Interviewer: The target is a DUF302 domain-containing protein from Acetatifactor: MDRLAENQYKLDININQMKKVGFKFDHELEEYVYKFPVYKYNGIPLIFCKLGIDEDTKRIWFNVCDSNNILYSPYYYKEFGKNRIIPQIEKEILKVLNKLKATKVN

The starting binder is a nanobody, numbered sequentially rather than by an antibody scheme: EVQLVESGGGLVQAGGSLGLSCSASGLTGVFTRSGWYRQAPGKQREFVARIYLLGNTDYADTVKGRFTISRDNAKNTVYLQMNSLKPEDTAVYYCSSPLADNSKYWGQGTLVTVSS

Predicted structure:
Amino acid sequence: MDRLAENQYKLDININQMKKVGFKFDHELEEYVYKFPVYKYNGIPLIFCKLGIDEDTKRIWFNVCDSNNILYSPYYYKEFGKNRIIPQIEKEILKVLNKLKATKVN
Amino acid sequence: EVQLVESGGGLVQAGGSLGLSCSASGLTGVFTRSGWYRQAPGKQREFVARIYLLGNTDYADTVKGRFTISRDNAKNTVYLQMNSLKPEDTAVYYCSSPLADNSKYWGQGTLVTVSS
Repeated sequence: MDRLAENQYKLDININQMKKVGFKFDHELEEYVYKFPVYKYNGIPLIFCKLGIDEDTKRIWFNVCDSNNILYSPYYYKEFGKNRIIPQIEKEILKVLNKLKATKVN
Repeated sequence: EVQLVESGGGLVQAGGSLGLSCSASGLTGVFTRSGWYRQAPGKQREFVARIYLLGNTDYADTVKGRFTISRDNAKNTVYLQMNSLKPEDTAVYYCSSPLADNSKYWGQGTLVTVSS
């Protein structure tokens, strides 16, 4: 089963629309970012997604990271093996893509 | 401190090929979603190619089929292979990427000149 990856969805909205839906400017990345939890344990968010829109292509990019902004390695590297949390992370990202009305790119 | 360094630029005839490299100095970090951009004299900088963390790629329509972006994580290097070059590809090429510190960096650029 293929992992949900960046650049498979697009969303063409301007900066005012991005701010209205909850994107906030990230000074280190120099981009507007929508941050949301993708995994909670006992109600405590432990894994997050930072999601943005590539200004040039309108394609969605995202990073899956922990609360310290460190990339969540099991999402990205096969040598960390299968992980039961991954399907939950993908489900939450898809929910947000649908909420934002992003469309899949063929 | 942290610097992205492009190399591989030069003069080439139309129809030729050229390979660009982008390396990070002063870091042992991982390139994340990396990109190549170019700026021709008197024009705005434009997107050329992107490679994402999982290896997916995007290209500007003007270079699709001719240019290939790739990444070698072991060498901490991102590449742009440019084939079937045209005079309109003449530009200063820049690489850019957020690195492991989640901050965006730019290189200083490498000049590619394609003569007719």

Where does it sit?

Designer: Across strands carrying the target's acidic Glu31 and Asp54 and aromatic Trp61, and over neighbouring loops. Nothing here is measured in a lab: structures and outcomes alike are computed predictions. Each mutant is compared with the incumbent, the best design so far.

Interviewer: The binder's Ser103, in CDR3, grazes the target's Glu28. Does Ser103→Ala bring stronger predicted binding?

Designer: No, it about matches the incumbent, which stays. Alanine only brushes the target's Glu28 and Leu29, so the hydroxyl seems dispensable.

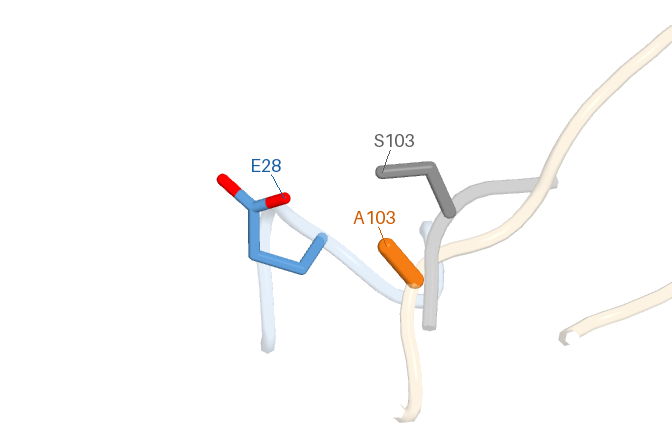
Ser103→Ala beside the target's Glu28, with the old side chain gray, the new one orange and target residues blue. In every panel, a dashed line is a polar contact in that particular model; a bond that most other predictions lack is treated as absent in the text.

Interviewer: In CDR2, the binder's Tyr52 rests against the target's Glu6 and Asn7, while CDR3's Asn102 hydrogen-bonds to the target's Asn69. Should Tyr52→Gly with Asn102→Thr be considered a gain-of-binding mutant?

Designer: No, it loses a great deal of predicted binding. The complex can't be placed reliably, and this pair alone can't apportion blame.

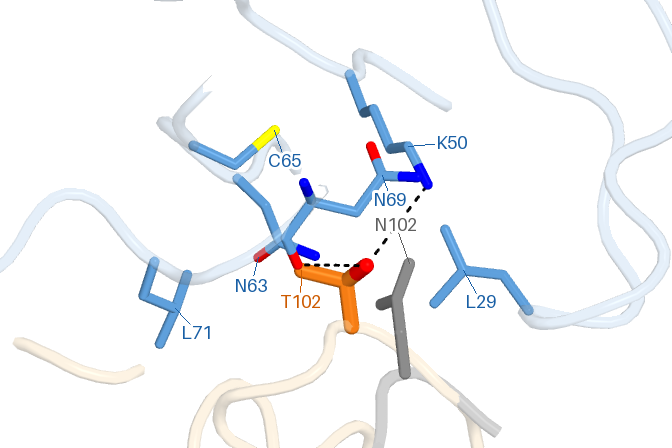
Asn102→Thr with target residues including Lys50, Asn63 and Asn69.

Interviewer: Suppose we introduce only Asn102→Asp at that contact with the target's Asn69. What happens?

Designer: Predicted binding stays about the same, so the incumbent stands. Aspartate keeps the hydrogen bond and forms a salt bridge with the target's Lys50, but repulsion from the target's nearby Asp26 may cancel the benefit.

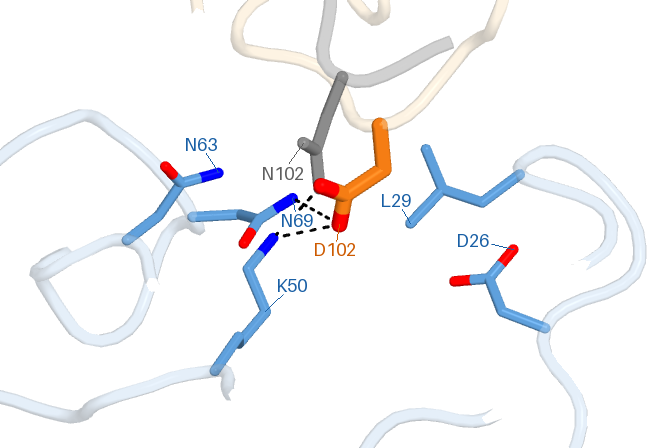
Asn102→Asp with the target's Asp26, Lys50 and Asn69.

Interviewer: Does Tyr52→Gly alone, removing the ring beside the target's Glu6 and Asn7, strengthen binding?

Designer: No, modelled binding weakens. Glycine scarcely reaches Glu6, probably leaving a gap. The double mutant fared worse still, suggesting that Asn102→Thr added harm there.

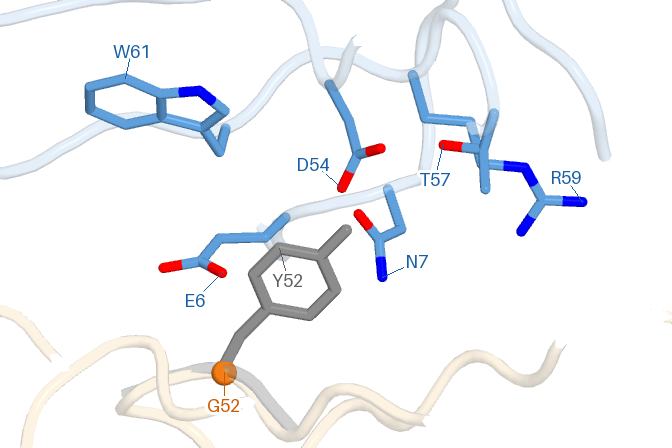
Tyr52→Gly with target residues including Glu6, Asn7 and Trp61.

Interviewer: The binder's Arg33, in CDR1, forms a salt bridge with the target's Glu31 and lies against its Trp61. Should Arg33→Met count as a gain?

Designer: No, the predicted loss is large, with no dependable pose. Methionine is long and flexible too, but presumably cannot give Glu31 the polar partner it needs.

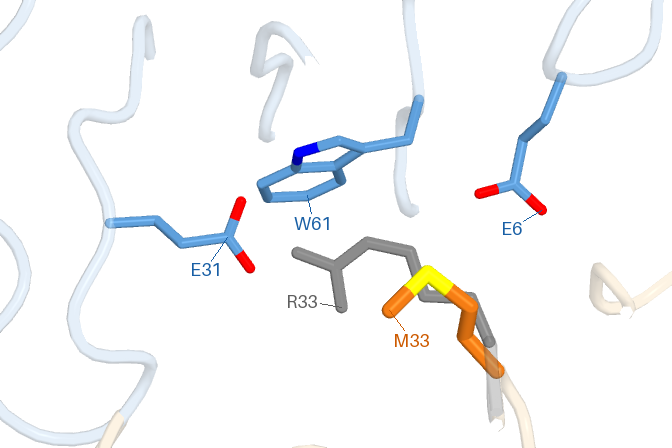
Arg33→Met, laid onto the earlier design's pose, with the target's Glu6, Glu31 and Trp61.

Interviewer: In CDR2, Leu53 contacts the target's Leu71 and Tyr76, and its backbone bonds to the target's Glu6. Neighbouring Leu54 touches the target's Arg3, Ala5 and Tyr76. What happens with Leu53→Arg plus Leu54→Tyr?

Designer: Expected binding decreases. Arginine gains a hydrogen bond to Tyr76's backbone but leaves Leu71, and tyrosine retains only Ala5. Poorer nonpolar packing may be responsible, though the two mutations can't be separated.

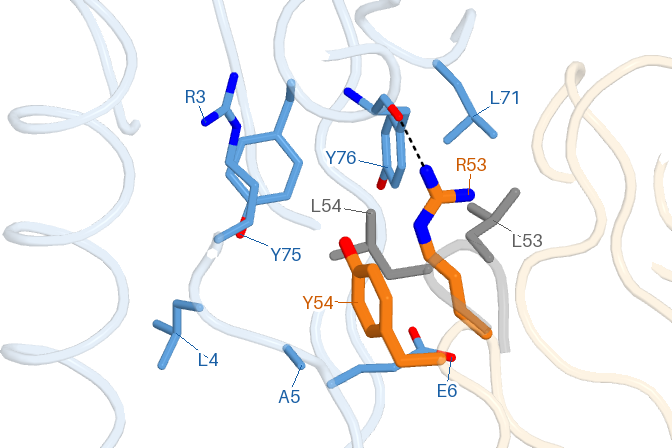
Leu53→Arg and Leu54→Tyr with target residues including Ala5, Glu6, Leu71 and Tyr76.

Interviewer: Does Leu53→Val, at that same spot against the target's Leu71 and Tyr76, bring stronger binding?

Designer: Yes, stronger binding is predicted, and this becomes the incumbent. Valine keeps the same partners, while the binder's Asn102 gains a hydrogen bond to the target's Lys50. A compact side chain may seat the loop better, but the local contacts don't explain the gain.

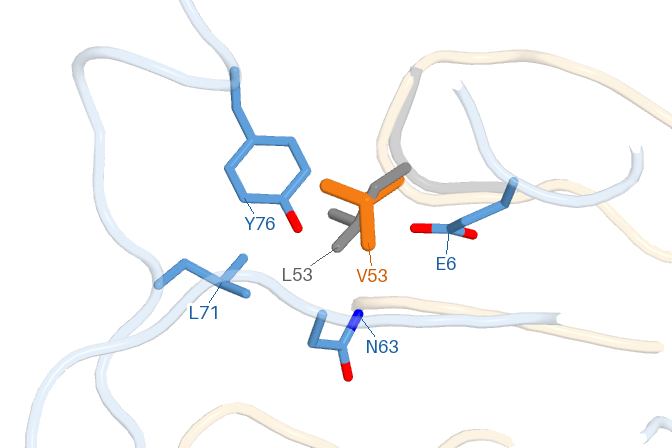
Leu53→Val with the target's Glu6, Leu71 and Tyr76.

Interviewer: The binder's Tyr52 now touches the target's Trp61 as well as Glu6 and Asn7. Is Tyr52→Asn a gain-of-binding mutation?

Designer: No, it loses predicted binding. Asparagine reaches only Glu6, and the binder's Asn56 loses its hydrogen bonds to that loop. As with glycine, too little side chain seems to remain.

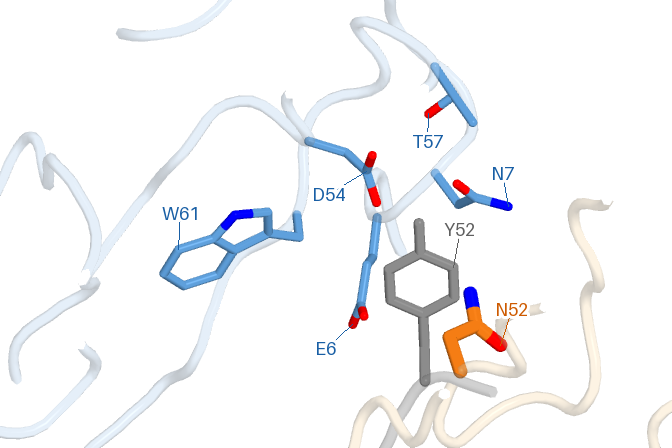
Tyr52→Asn with the target's Glu6, Asn7 and Trp61.

Interviewer: The binder's Asn102 sits against the target's Leu29 and Asn69 and bonds to its Lys50. What if we introduce Asn102→Arg?

Designer: Computed binding decreases. Arginine merely skims the target's Glu28 and Leu29, and the binder's Lys104 loses its hold on both. A long cation probably suits the space beside Lys50 less than asparagine or aspartate does.

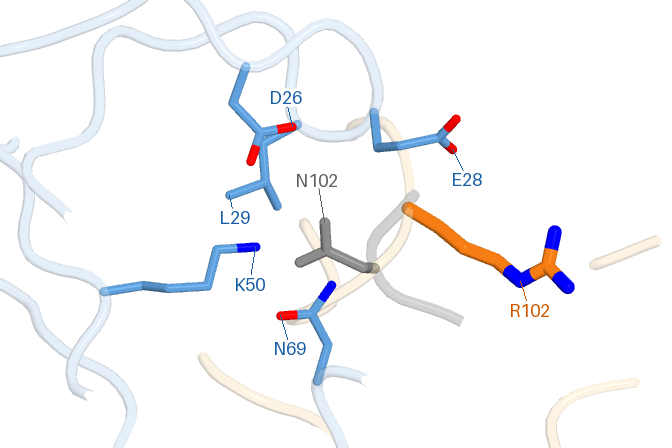
Asn102→Arg with target residues including Glu28, Leu29 and Lys50.

Interviewer: CDR3's Asp101 makes only glancing contact with the target's Glu28. Does Asp101→Pro strengthen binding?

Designer: No, predicted binding weakens. Proline sits loosely by the target's Asn68 and Asn69, and the binder's Asn102 comes off the target's Leu29. The rigid backbone may distort the loop.

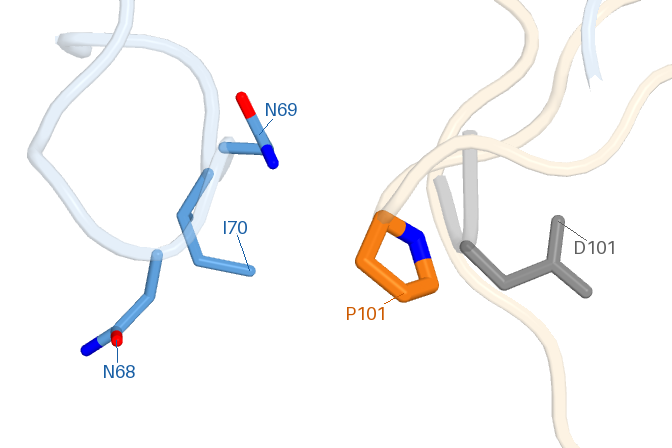
Asp101→Pro with the target's Asn68, Asn69 and Ile70.

Interviewer: CDR2's Asp58 meets three target residues, hydrogen-bonding to Asn7, touching Thr57 and forming a salt bridge with Arg59. Should Asp58→Tyr be considered a gain?

Designer: No, it is predicted to be about neutral and isn't kept. The ring lies against all three without those polar bonds, which suggests the salt bridge is not essential.

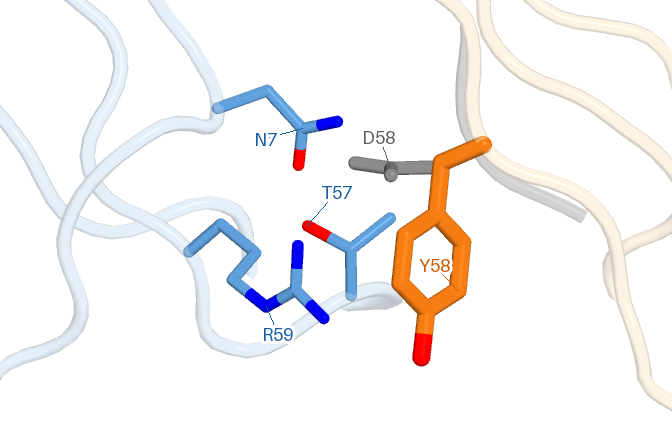
Asp58→Tyr with the target's Asn7, Thr57 and Arg59.

Interviewer: The binder's Arg33 still pairs with the target's Glu31. CDR3's Lys104 touches the target's Leu29 and bonds backbone to backbone with its Glu28. What happens with Arg33→His and Lys104→Arg together?

Designer: Predicted binding increases, and both enter the incumbent. His33 hydrogen-bonds to Glu31 and stays against the target's Trp61. Arg104 keeps lysine's contacts and adds a bond to Leu29's backbone, packing on the target's Glu30 and a salt bridge with Glu31. Giving Glu31 two partners may help, but neither mutation can be credited alone.

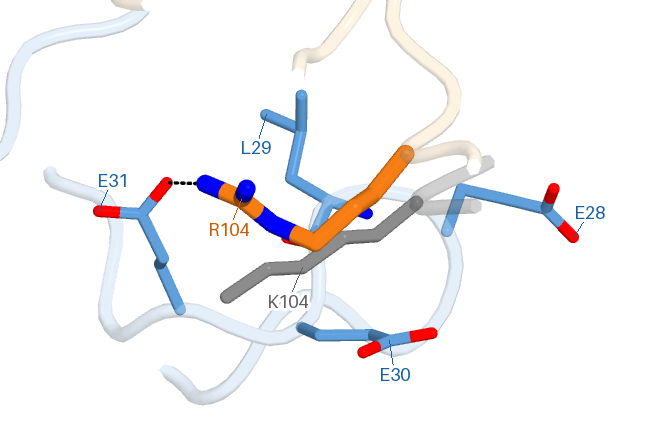
Lys104→Arg with the target's Glu28, Leu29, Glu30 and Glu31.

Interviewer: The binder's Asp58 still touches the target's Thr57 and pairs with its Arg59. Does Asp58→Ala bring stronger binding?

Designer: Yes, modelled binding is stronger, so alanine is carried forward. It hardly touches either residue, and the contacts don't explain the improvement. Perhaps the carboxylate cost more to strip of water than its salt bridge repaid, and alanine removes it without tyrosine's bulk.

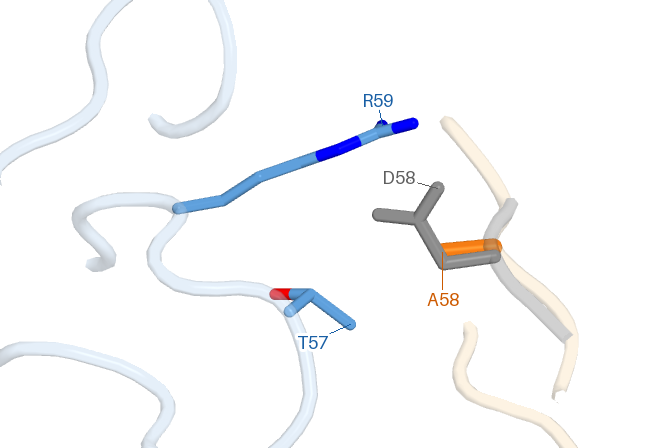
Asp58→Ala with the target's Thr57 and Arg59.

Interviewer: The binder's Val53 now nestles against the target's Glu6 and Tyr76. Should Val53→Pro count as a gain?

Designer: No, it loses predicted binding. Proline keeps only Tyr76, and the adjacent binder Tyr52 stops packing against the target's Asp54. Though compact, proline probably constrains CDR2 unfavorably.

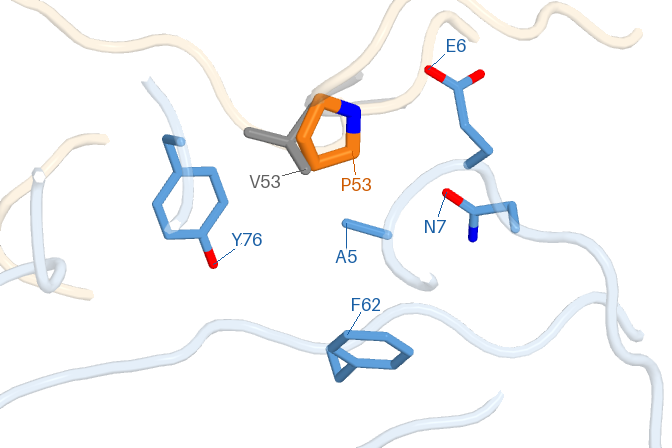
Val53→Pro with target residues including Glu6 and Tyr76.

Interviewer: The binder's His33 bonds to the target's Glu31 and leans on its Trp61. What happens with His33→Met?

Designer: Expected binding decreases sharply. Methionine keeps the Trp61 contact but loses the hydrogen bond. Both methionine mutants suggest that Glu31 needs a polar partner here, even with the binder's Arg104 available.

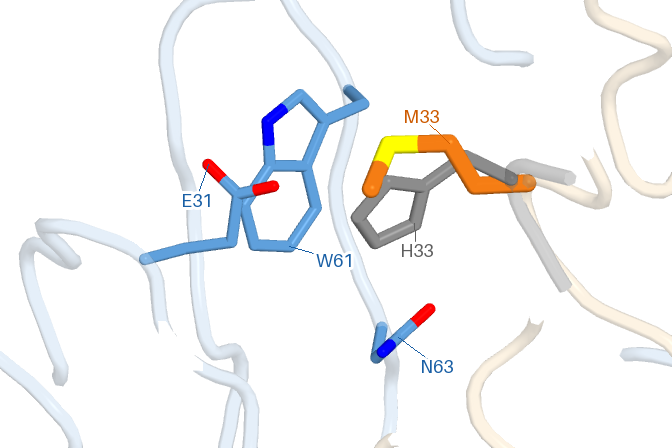
His33→Met with the target's Glu31, Trp61 and Asn63.

Interviewer: CDR3's Ala100 touches the target's Leu71, and their backbones share a hydrogen bond. Does Ala100→Thr strengthen binding?

Designer: No, computed binding weakens. Both interactions persist, so the contacts offer no explanation. A branched, polar side chain may simply fit less well beside leucine.

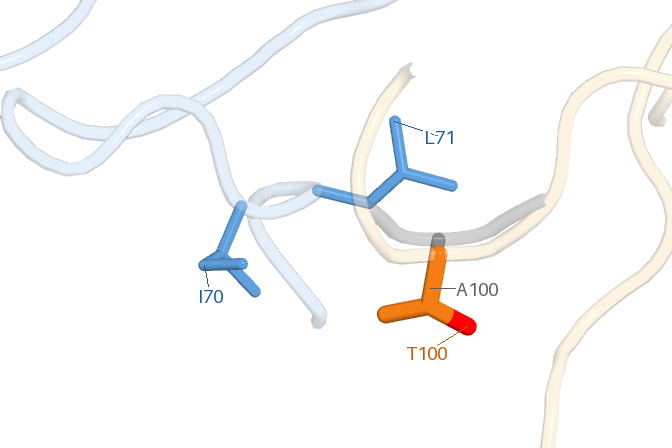
Ala100→Thr with the target's Ile70 and Leu71.

Interviewer: By now the binder's Tyr52 packs against the target's Asn7, Asp54, Arg59 and Trp61, and hydrogen-bonds to the target's Asp54 and Thr57. Is Tyr52→His a gain-of-binding mutation?

Designer: No, the predicted loss is large. Histidine holds Asn7 and Asp54 but gives up the rest. Like glycine and asparagine, it apparently lacks tyrosine's reach.

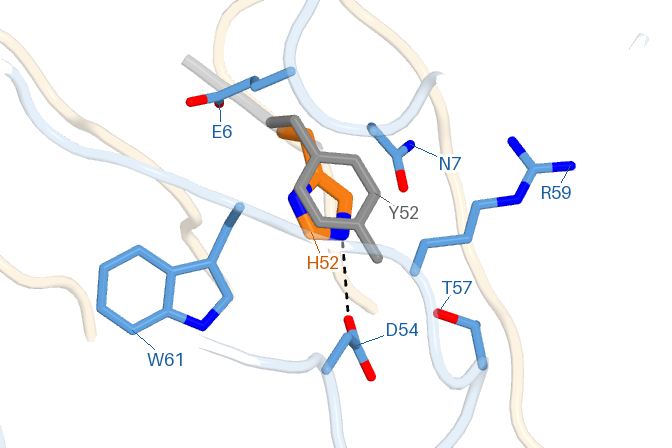
Tyr52→His with target residues including Asp54, Thr57, Arg59 and Trp61.

Interviewer: The binder's Arg104 runs along the target's Glu28 to Glu31, ending in that salt bridge. Suppose we introduce Arg104→Phe?

Designer: Predicted binding falls steeply. Phenylalanine preserves the packing and the backbone bond to Glu28, but loses the salt bridge and the bond to Leu29's backbone. The binder's Trp106 also loses its hydrogen bond to the target's Glu30. Bulk alone seems insufficient on this acidic stretch.

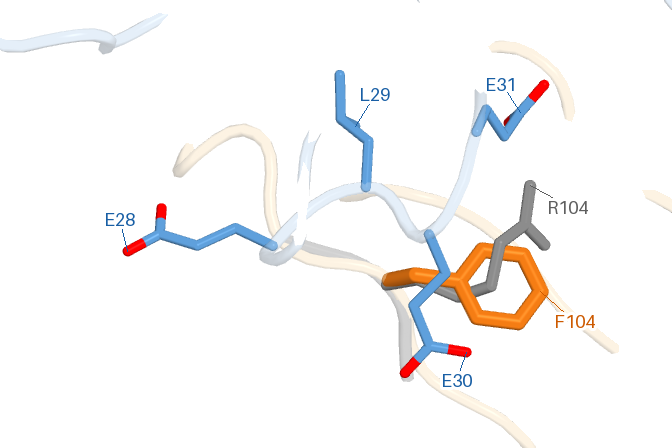
Arg104→Phe with the target's Glu28, Leu29, Glu30 and Glu31.

Interviewer: Which design comes out best overall?

Designer: The one carrying Arg33→His, Leu53→Val, Asp58→Ala and Lys104→Arg. It is predicted to bind far better than the start, with a confidently modelled interface. Its sequence is: EVQLVESGGGLVQAGGSLGLSCSASGLTGVFTHSGWYRQAPGKQREFVARIYVLGNTAYADTVKGRFTISRDNAKNTVYLQMNSLKPEDTAVYYCSSPLADNSRYWGQGTLVTVSS

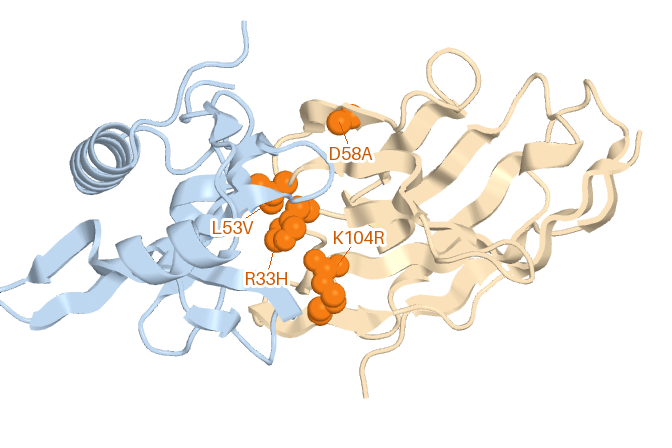
The whole final complex, with the target pale blue, the binder pale orange and side chains that differ from the start as orange spheres.

Interviewer: So what does this target want from a binder?

Designer: The predictions favor polar partners for the target's Glu31, supplied by the binder's His33 and Arg104, and tyrosine at binder position 52, spanning the target's Asp54, Thr57, Arg59 and Trp61. The binder's Arg50 also pairs with the target's Asp54 and Asp56, though no mutant tests it.

Elsewhere on the binder, they favor compact side chains: valine at 53 against the target's Tyr76, alanine at 100 against its Leu71, alanine at 58, and asparagine or aspartate at 102 near its Asn69. They disfavor nonpolar replacements at 33 and 104, smaller residues at 52, threonine at 100, arginine at 102, and proline at 53 or 101.